Designing a nanobody against a thioesterase

The target is a thioesterase from unclassified Betaproteobacteria.

Target sequence: MEATEKKLIWSQKLIVRWSDLDANGHVNNAVFFTYYEQSRIDWLQSIIGQTTPDGYGAVVKKTSCTYLQPVNYPATLDIKLFVGKAGRTSFPTYSEIWTAKSSPEKVAEGDAIMVWVNRETGKPHALPDFLRELLVS

Starting nanobody, numbered sequentially along the chain: QVQLVESGGGLVQVGGSLRLSCVVSGSVNGLYLIGWYRQAPGKRREMVADIFGNEVKIYAGSVKGRFTISRDNAKKTSYLQMNNVKPEDTGVYYCRLVRGKIYWGQGTQVTVSS

Structure prediction before any mutation:
Amino acid sequence: MEATEKKLIWSQKLIVRWSDLDANGHVNNAVFFTYYEQSRIDWLQSIIGQTTPDGYGAVVKKTSCTYLQPVNYPATLDIKLFVGKAGRTSFPTYSEIWTAKSSPEKVAEGDAIMVWVNRETGKPHALPDFLRELLVS
Amino acid sequence: QVQLVESGGGLVQVGGSLRLSCVVSGSVNGLYLIGWYRQAPGKRREMVADIFGNEVKIYAGSVKGRFTISRDNAKKTSYLQMNNVKPEDTGVYYCRLVRGKIYWGQGTQVTVSS
């Protein structure tokens, strides 16, 4: 079985906040999705300059998280964002969250299917050329 | 209008070092993605290194540990420091900028000789 081809496109540190924790003292499972979202937004802003220029933008169609280890407070994490093969209007993202230690350990994996949409109409639109060029061909 | 001007190419001996520069002119803020691509004769243009406005850096596996990308936002300039060069590093090096569009420079020739 061949591994899915993916391309590292973004990396950043994130600092776990006190308010990220659930009653068990670990980062709430739902909060992980906000980490993935922030990294996608930061990446997109770096190449577009605005989140929704000309009324277009990327939206999530489907997203998932696989939890590998609990995350405590305080912590600094490294998030890595990968992109996969583009469709006409869509592209997959794959994210990994690692501890920011000398021997890093993966704590979670997050996937999303992103769709380029006209925000005014809500309809999918073909990926712009500059975005397609950054994805897996 | 954004323009990219590469410089610093030339002849370099195997194992040597070379520094490429790409000067960005025109109206663009410091949030752009800028990087270096190269094309050897008969081959496709390939990514060498990219650097984002927050200074996240991504390298091709073939150059990791040998090349370093950097940027000076005050000078609107990106640098590619090429160390321990190999014959397979020979090619035309292009600066590329992404900011809602893709902009390419004209390219600068790097030739690695033994």
């Amino acid at each position: 079985m061949e591994a899915t081809e993916k391309k590292l496109i973004w990396s950043q540190k994130l600092i776990v906040r006190w308010s990220d924790l659930d009653a068990n003292g670990h980062v709430n499972n739902a909060v992980f999705f906000t980490y993935y979202e922030q990294s996608r937004i930061d990446w997109l802003q770096s190449i577009i300059g605005q989140t929704t220029p000309d009324g277009y933008g990327a939206v999530v169609k489907k997203t998932s998280c696989t939890y590998l280890q609990p995350v405590n407070y305080p912590a600094t994490l490294d998030i890595k964002l990968f992109v996969g093969k583009a469709g006409r209007t869509s592209f997959p993202t794959y994210s990994e969250i690692w501890t920011a230690k000398s021997s890093p350990e993966k704590v979670a994996e997050g996937d999303a299917i992103m769709v380029w949409v006209n925000r005014e109409t809500g309809k999918p639109h073909a990926l712009p050329d500059f975005l397609r060029e950054l994805l897996v061909s | 209008q954004v323009q990219l001007v590469e410089s610093g190419g030339g002849l370099v001996q195997v194992g040597g070092s070379l520094r490429l520069s790409c000067v960005v002119s025109g109206s663009v803020n410091g949030l752009y993605l800028i990087g270096w691509y190269r094309q050897a004769p008969g081959k496709r243009r390939e990514m060498v290194a990219d650097i984002f406005g927050n200074e996240v850096k991504i390298y091709a596996g073939s150059v990791k540990g040998r090349f370093t990308i950097s940027r000076d936002n005050a000078k609107k300039t990106s640098y590619l420091q090429m160390n321990n060069v190999k014959p397979e590093d020979t090619g035309v090096y292009y600066c590329r900028l992404v900011r809602g569009k893709i902009y390419w420079g004209q390219g600068t020739q790097v030739t690695v000789s033994s």

All structures and outcomes here are predictions from a model, and none has been checked by experiment.

1. Problem: What does V98F, in the binder's CDR3, do to the starting design? Solution: It is predicted to diminish binding sharply. Binder V98 rests against target I47, F130 and L134, whereas the variant cannot be placed reliably on the target. Phenylalanine is also hydrophobic, so the likely difficulty is fitting its large, rigid ring.

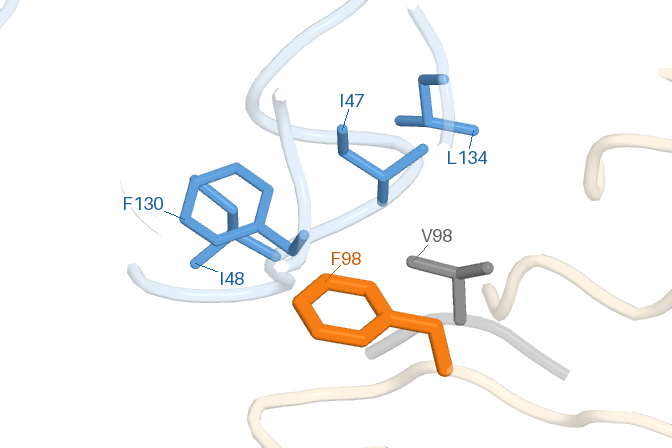
V98F near target I47, F130 and L134, with the old side chain gray, the new one orange and target residues blue. Throughout, dashed lines are the polar contacts of just the one model drawn; a bond that most other predictions lack is treated as absent in the text.

2. Problem: How do the CDR3 mutations R99K and G100D fare together? Solution: The variant greatly underperforms the starting design in silico. Originally, binder R99 grazes target Q45 and I47 to G49, while binder G100 forms a backbone-to-backbone hydrogen bond with target I47. No dependable pose emerges afterward. A carboxylate may be costly beside these nonpolar residues, but either mutation could be responsible.

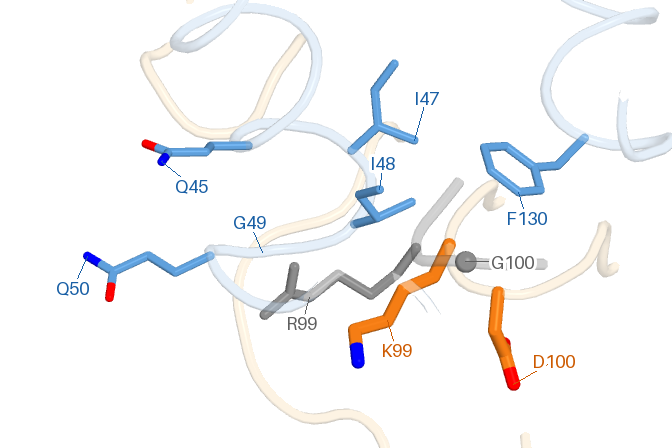
R99K and G100D beside target Q45, I47, I48 and G49.

3. Problem: What follows from L33I in CDR1? Solution: The modelled interaction gets much weaker. Binder L33 contacts target I47 and L134, and with isoleucine the binding mode becomes uncertain. The two side chains are isomers, which suggests that shape, including branching next to the backbone, matters here beyond hydrophobicity.

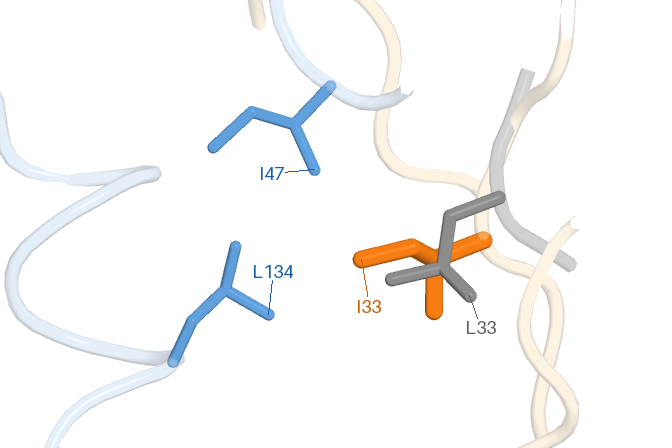
L33I beside target I47 and L134.

4. Problem: What happens when L31V and L33Y in CDR1 join R99S in CDR3? Solution: The combination is computed to be highly unfavorable. Binder L31 and R99 only skim the target around S46, while binder L33 sits against target I47 and L134. Tyrosine could crowd that patch, although three simultaneous mutations and no trustworthy pose leave the cause open.

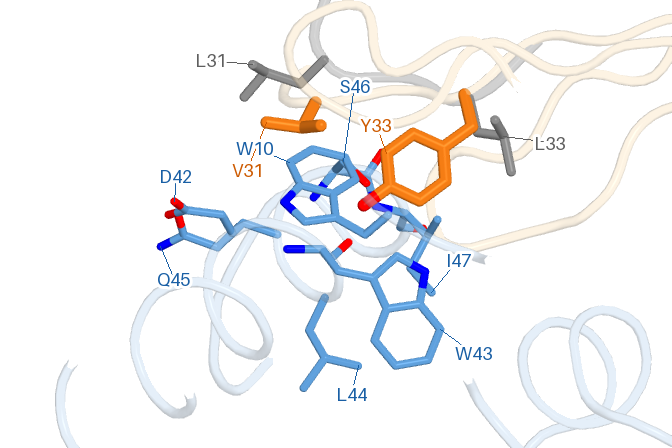
L33Y and L31V laid onto the earlier pose, near target W10, W43, S46 and I47.

5. Problem: How does CDR3 respond to V98Y, G100L and I102W? Solution: This variant underperforms in silico, and the starting design remains the running best. There, binder V98 and I102 together cover target I47, F130, E133 and L134, and binder G100 bonds to the backbone of target I47. All three replacements add bulk and may overfill the site, but their contacts cannot be assigned with confidence.

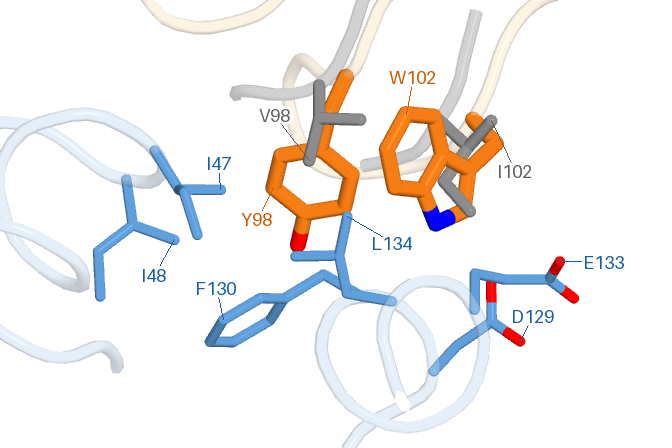
V98Y and I102W near target I47, F130, E133 and L134.

6. Problem: What is the effect of L33P in CDR1? Solution: It is predicted to boost binding greatly and becomes the running best. Proline keeps leucine's contacts with target I47 and L134, while other contacts shift. Binder L31 gains target W10, binder F52 trades target W10 and W43 for K7 and L134, and binder N54 leaves target W10. Proline's compact ring and restricted backbone may let CDR1 and CDR2 settle into a better fit.

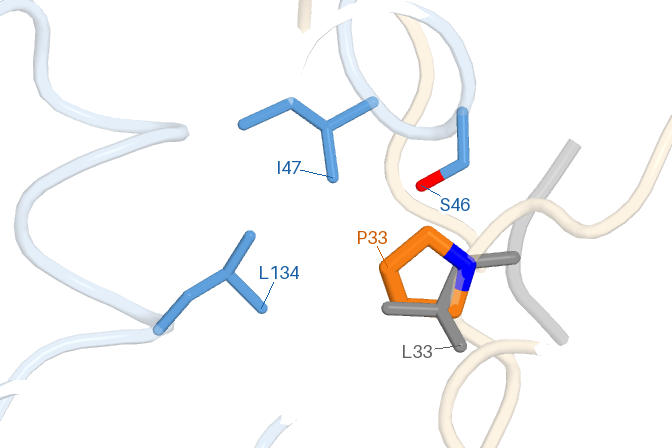
L33P beside target S46, I47 and L134.

7. Problem: With P33 carried forward, what do V98F, R99H and K101M do in CDR3? Solution: The modelled interaction becomes far weaker. In the running best, binder V98 meets target F130 and L134, binder R99 hydrogen-bonds to the backbone of target S46 and leans on target I48, and binder K101 brushes target F130. The variant has no reliable placement. V98F is a plausible culprit, given its earlier result alone.

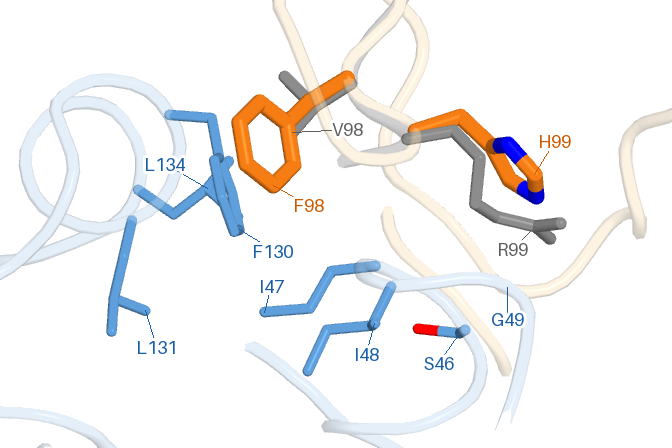
V98F and R99H laid onto the earlier pose, near target S46, I48, F130 and L134.

8. Problem: How does the CDR3 pair R99S and I102F compare with the running best? Solution: It underperforms by a wide margin in silico. Serine is probably too short to reproduce binder R99's contacts with target S46 and I48, and a phenyl ring may not fit where binder I102 meets target F130 and E133. Without a credible pose, both explanations remain tentative.

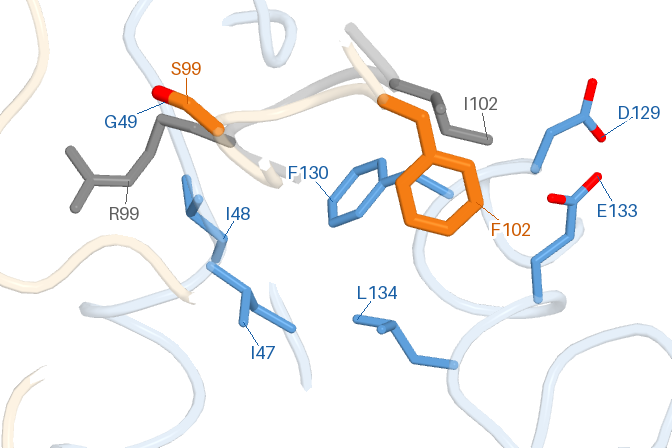
I102F and R99S near target I47, I48, F130 and E133.

9. Problem: What comes of P33Y, V56S and R99N, one in each CDR? Solution: Together they are predicted to diminish binding severely. The mutations replace the proline against target I47 and L134, the valine lying along target strand residues L8 to S11, and the arginine reaching target S46 and I48. The new arrangement is unresolved, but disturbing nonpolar packing in all three loops could account for the loss.

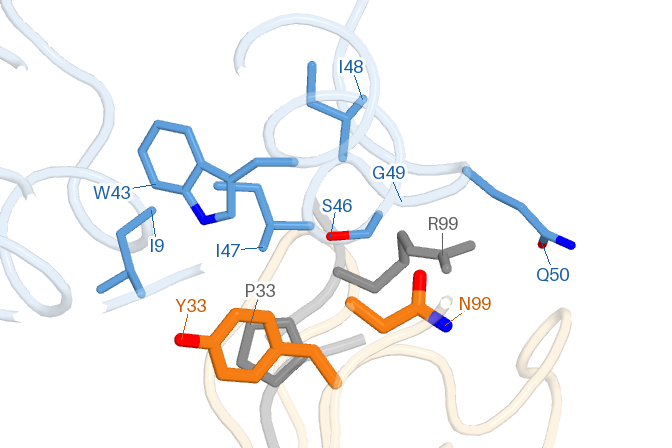
P33Y and R99N near target W43, S46, I47 and I48.

10. Problem: What do V98I and G100N do in CDR3? Solution: The pair is computed to be favorable, giving a new running best. Binder I98 retains valine's contacts with target F130 and L134 and adds E133. Binder N100 preserves the backbone hydrogen bond with target I47 and now also lies against target I48 and P53. Modest growth seems to fill available space, though neither mutation can be credited separately.

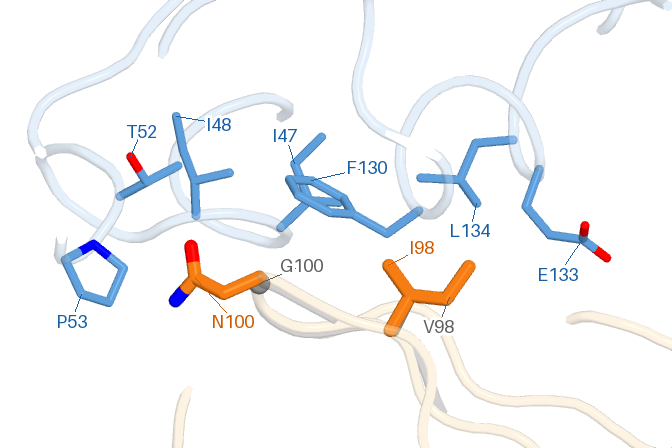
V98I and G100N among target I47, I48, P53, F130, E133 and L134.

11. Problem: With I98 and N100 now in the binder, how do F52L and K57I in CDR2 fare? Solution: The modelled interaction gets much weaker. Binder F52 touches target K7, I9 and L134, whereas L52 touches I9 and W10; binder position 57 has no lasting contact either way. Binder N54 gains target W10 and a hydrogen bond to the S11 backbone, and binder I98 gains target I47. However, binder L31 loses target W10, and binder P33 loses target I47 and L134. The aromatic ring may help keep CDR1 seated.

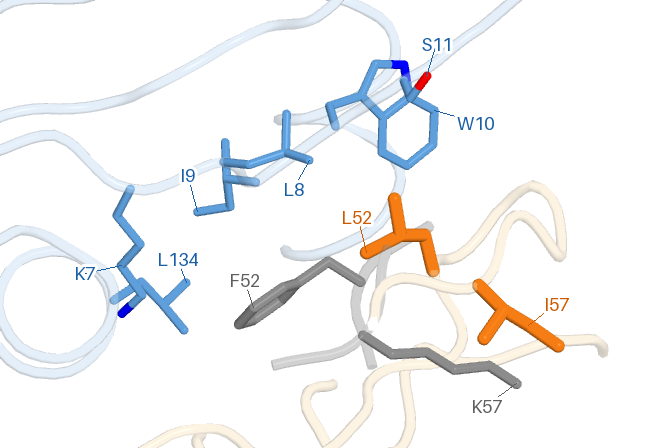
F52L and K57I with target K7 to S11 and L134.

12. Problem: What is the result of R96P and N100S in CDR3? Solution: They are computed to be strongly unfavorable. Binder R96 forms a salt bridge with target E133, and binder N100 engages target I47, I48 and P53. The variant yields no convincing complex. Proline cannot supply the charge and may distort the base of the loop, while serine offers less surface for packing.

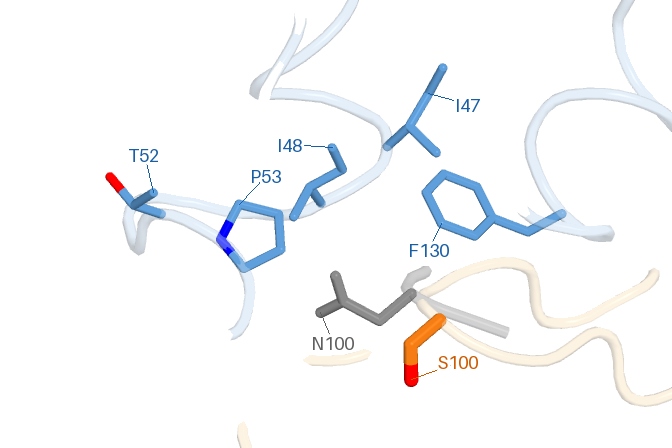
N100S near target I47, I48 and P53.

13. Problem: How does K101T in CDR3 affect the design? Solution: Predicted binding is essentially unchanged, and the running best keeps K101. Lysine and threonine both make only glancing contact with target F130, so this side chain probably contributes little to the interface.

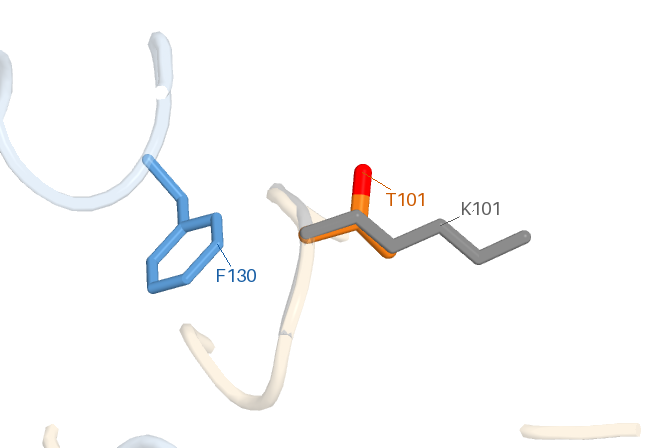
K101T beside target F130.

14. Problem: What happens with F52L in CDR2 and N100G in CDR3? Solution: The variant underperforms the running best in silico. Binder L52 again exchanges target K7 and L134 for W10, which also gains binder N54 and loses binder L31. Glycine keeps the backbone bond to target I47 but gives up target I48 and P53. Packing of binder R96 on target E133 and of binder R99 on target I47 also disappears. Thinner packing at both sites probably explains the decline.

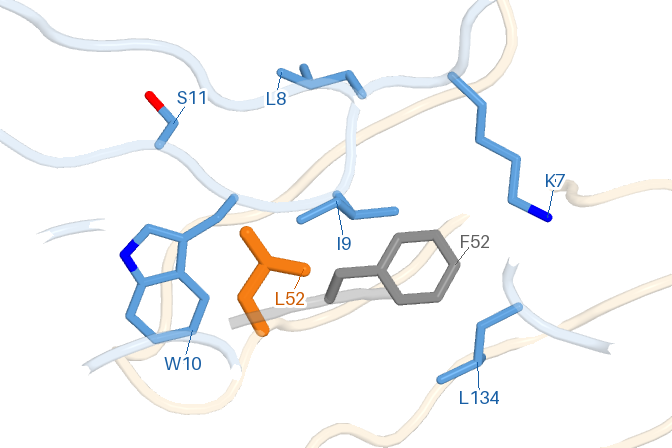
F52L near target K7, I9, W10 and L134.

15. Problem: What if F52L in CDR2 accompanies N100M and I102G in CDR3? Solution: The set is predicted to diminish binding steeply. It removes the ring against target K7, I9 and L134, the asparagine against target I48 and P53, and the entire side chain that binder position 102 offers target F130 and E133. The variant's position is uncertain, so accumulated packing losses are only a likely explanation.

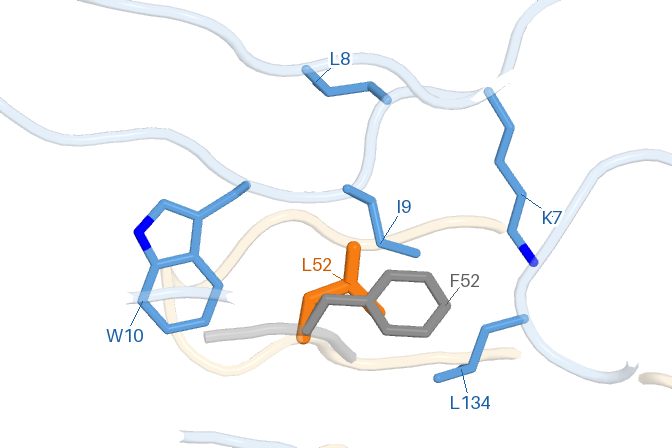
F52L laid onto the earlier pose, near target K7, I9, W10 and L134.

16. Problem: How do P33D in CDR1, G53L in CDR2 and N100S in CDR3 perform? Solution: The modelled interaction is far weaker. The nanobody adopts a different pose, in which binder D33 hydrogen-bonds to target S11 and forms a salt bridge with target K80, but lies near the like charge of target D78. Binder L53 contacts target L8, W10 and S11, with backbone hydrogen bonds to S11, where glycine scarcely reached W10. Binder S100 bonds to target E96 instead of I47. These contacts apparently fail to compensate for the old ones, including proline's with target I47 and L134.

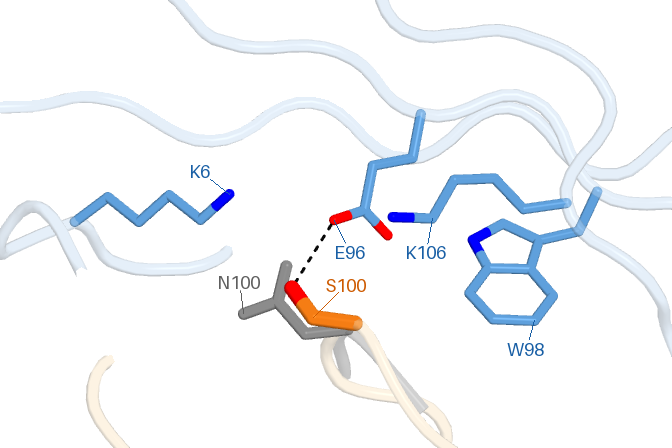
N100S with the old binder laid onto the new pose, near target K6, E96, W98 and K106.

17. Problem: What do I98R and N100R bring to CDR3? Solution: The variant underperforms heavily in silico. Binder I98 nestles against target F130, E133 and L134, and binder N100 against target I48 and P53; with the arginines, no pose can be trusted. Although target E133 offers an opposite charge, long cationic side chains probably suit these largely nonpolar sites poorly.

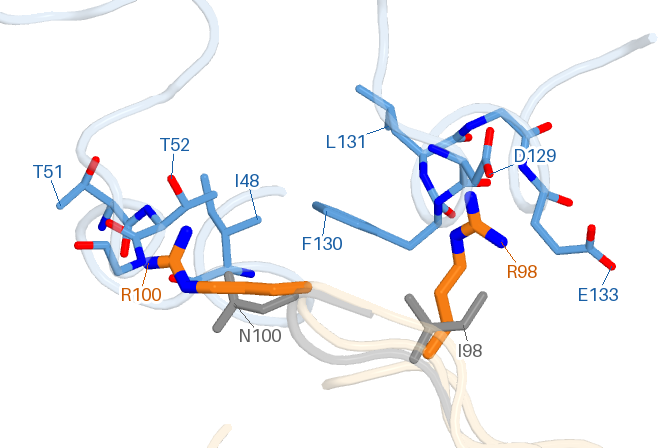
I98R and N100R laid onto the earlier pose, near target I48, P53, D129, F130 and E133.

18. Problem: What follows from I58E in CDR2 with R96K and K101N in CDR3? Solution: The variant outperforms the running best in silico and replaces it. Binder K96 keeps the salt bridge with target E133, without arginine's packing. Binder position 58 shifts its faint contact from target L8 to K7, and binder N101 still only brushes target F130. Binder N100 gains a hydrogen bond to the backbone of target I48, which may help, but the contacts do not reveal which mutation matters.

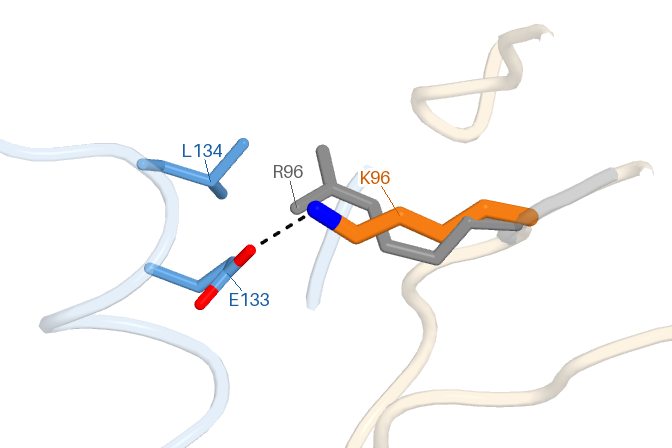
R96K beside target E133 and L134.

The overall best is variant 18, which carries L33P, I58E, R96K, V98I, G100N and K101N. It greatly outperforms the starting design in silico, and its interface is predicted with confidence.

Final sequence: QVQLVESGGGLVQVGGSLRLSCVVSGSVNGLYPIGWYRQAPGKRREMVADIFGNEVKEYAGSVKGRFTISRDNAKKTSYLQMNNVKPEDTGVYYCKLIRNNIYWGQGTQVTVSS

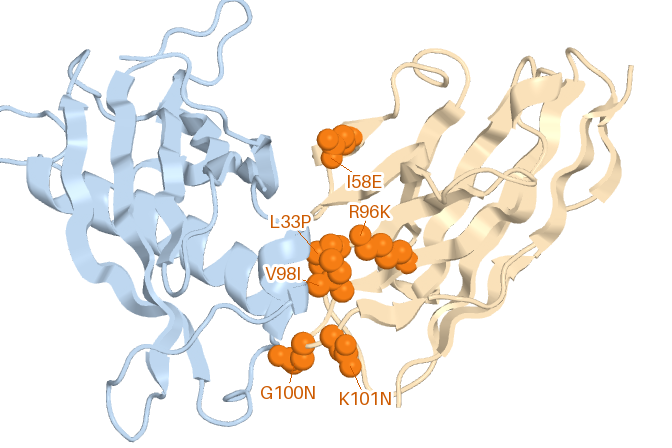
The whole final complex, with the target pale blue, the binder pale orange and side chains that differ from the start as orange spheres.

The predictions favor a binder that fits compact side chains against the target's hydrophobic helical residues I47, I48, F130 and L134. Proline at binder position 33 has the clearest support, since it brings a large predicted gain alone. The favored design also has branched aliphatic residues at binder positions 98 and 102, against target F130 and E133. Binder L31 and V56 cover the neighboring target strand around W10, and aromatic binder F52 links that strand to target L134.

Around this core, the predictions favor a positive charge at binder position 96 to pair with target E133, a long arginine at 99 lying along target I47 and I48, and asparagine at 100, which hydrogen-bonds to the backbone of those same residues. These preferences rest on contacts and combined mutations, so they are less certain. Binder position 101 appears tolerant of small polar residues.

The predictions argue against isoleucine at binder position 33 and phenylalanine at 98, each unfavorable alone. Combined mutations also suggest avoiding tyrosine or aspartate at 33, leucine at 52, shorter residues at 99, bulky or charged residues at 98 and 100, and either an aromatic ring or glycine at 102.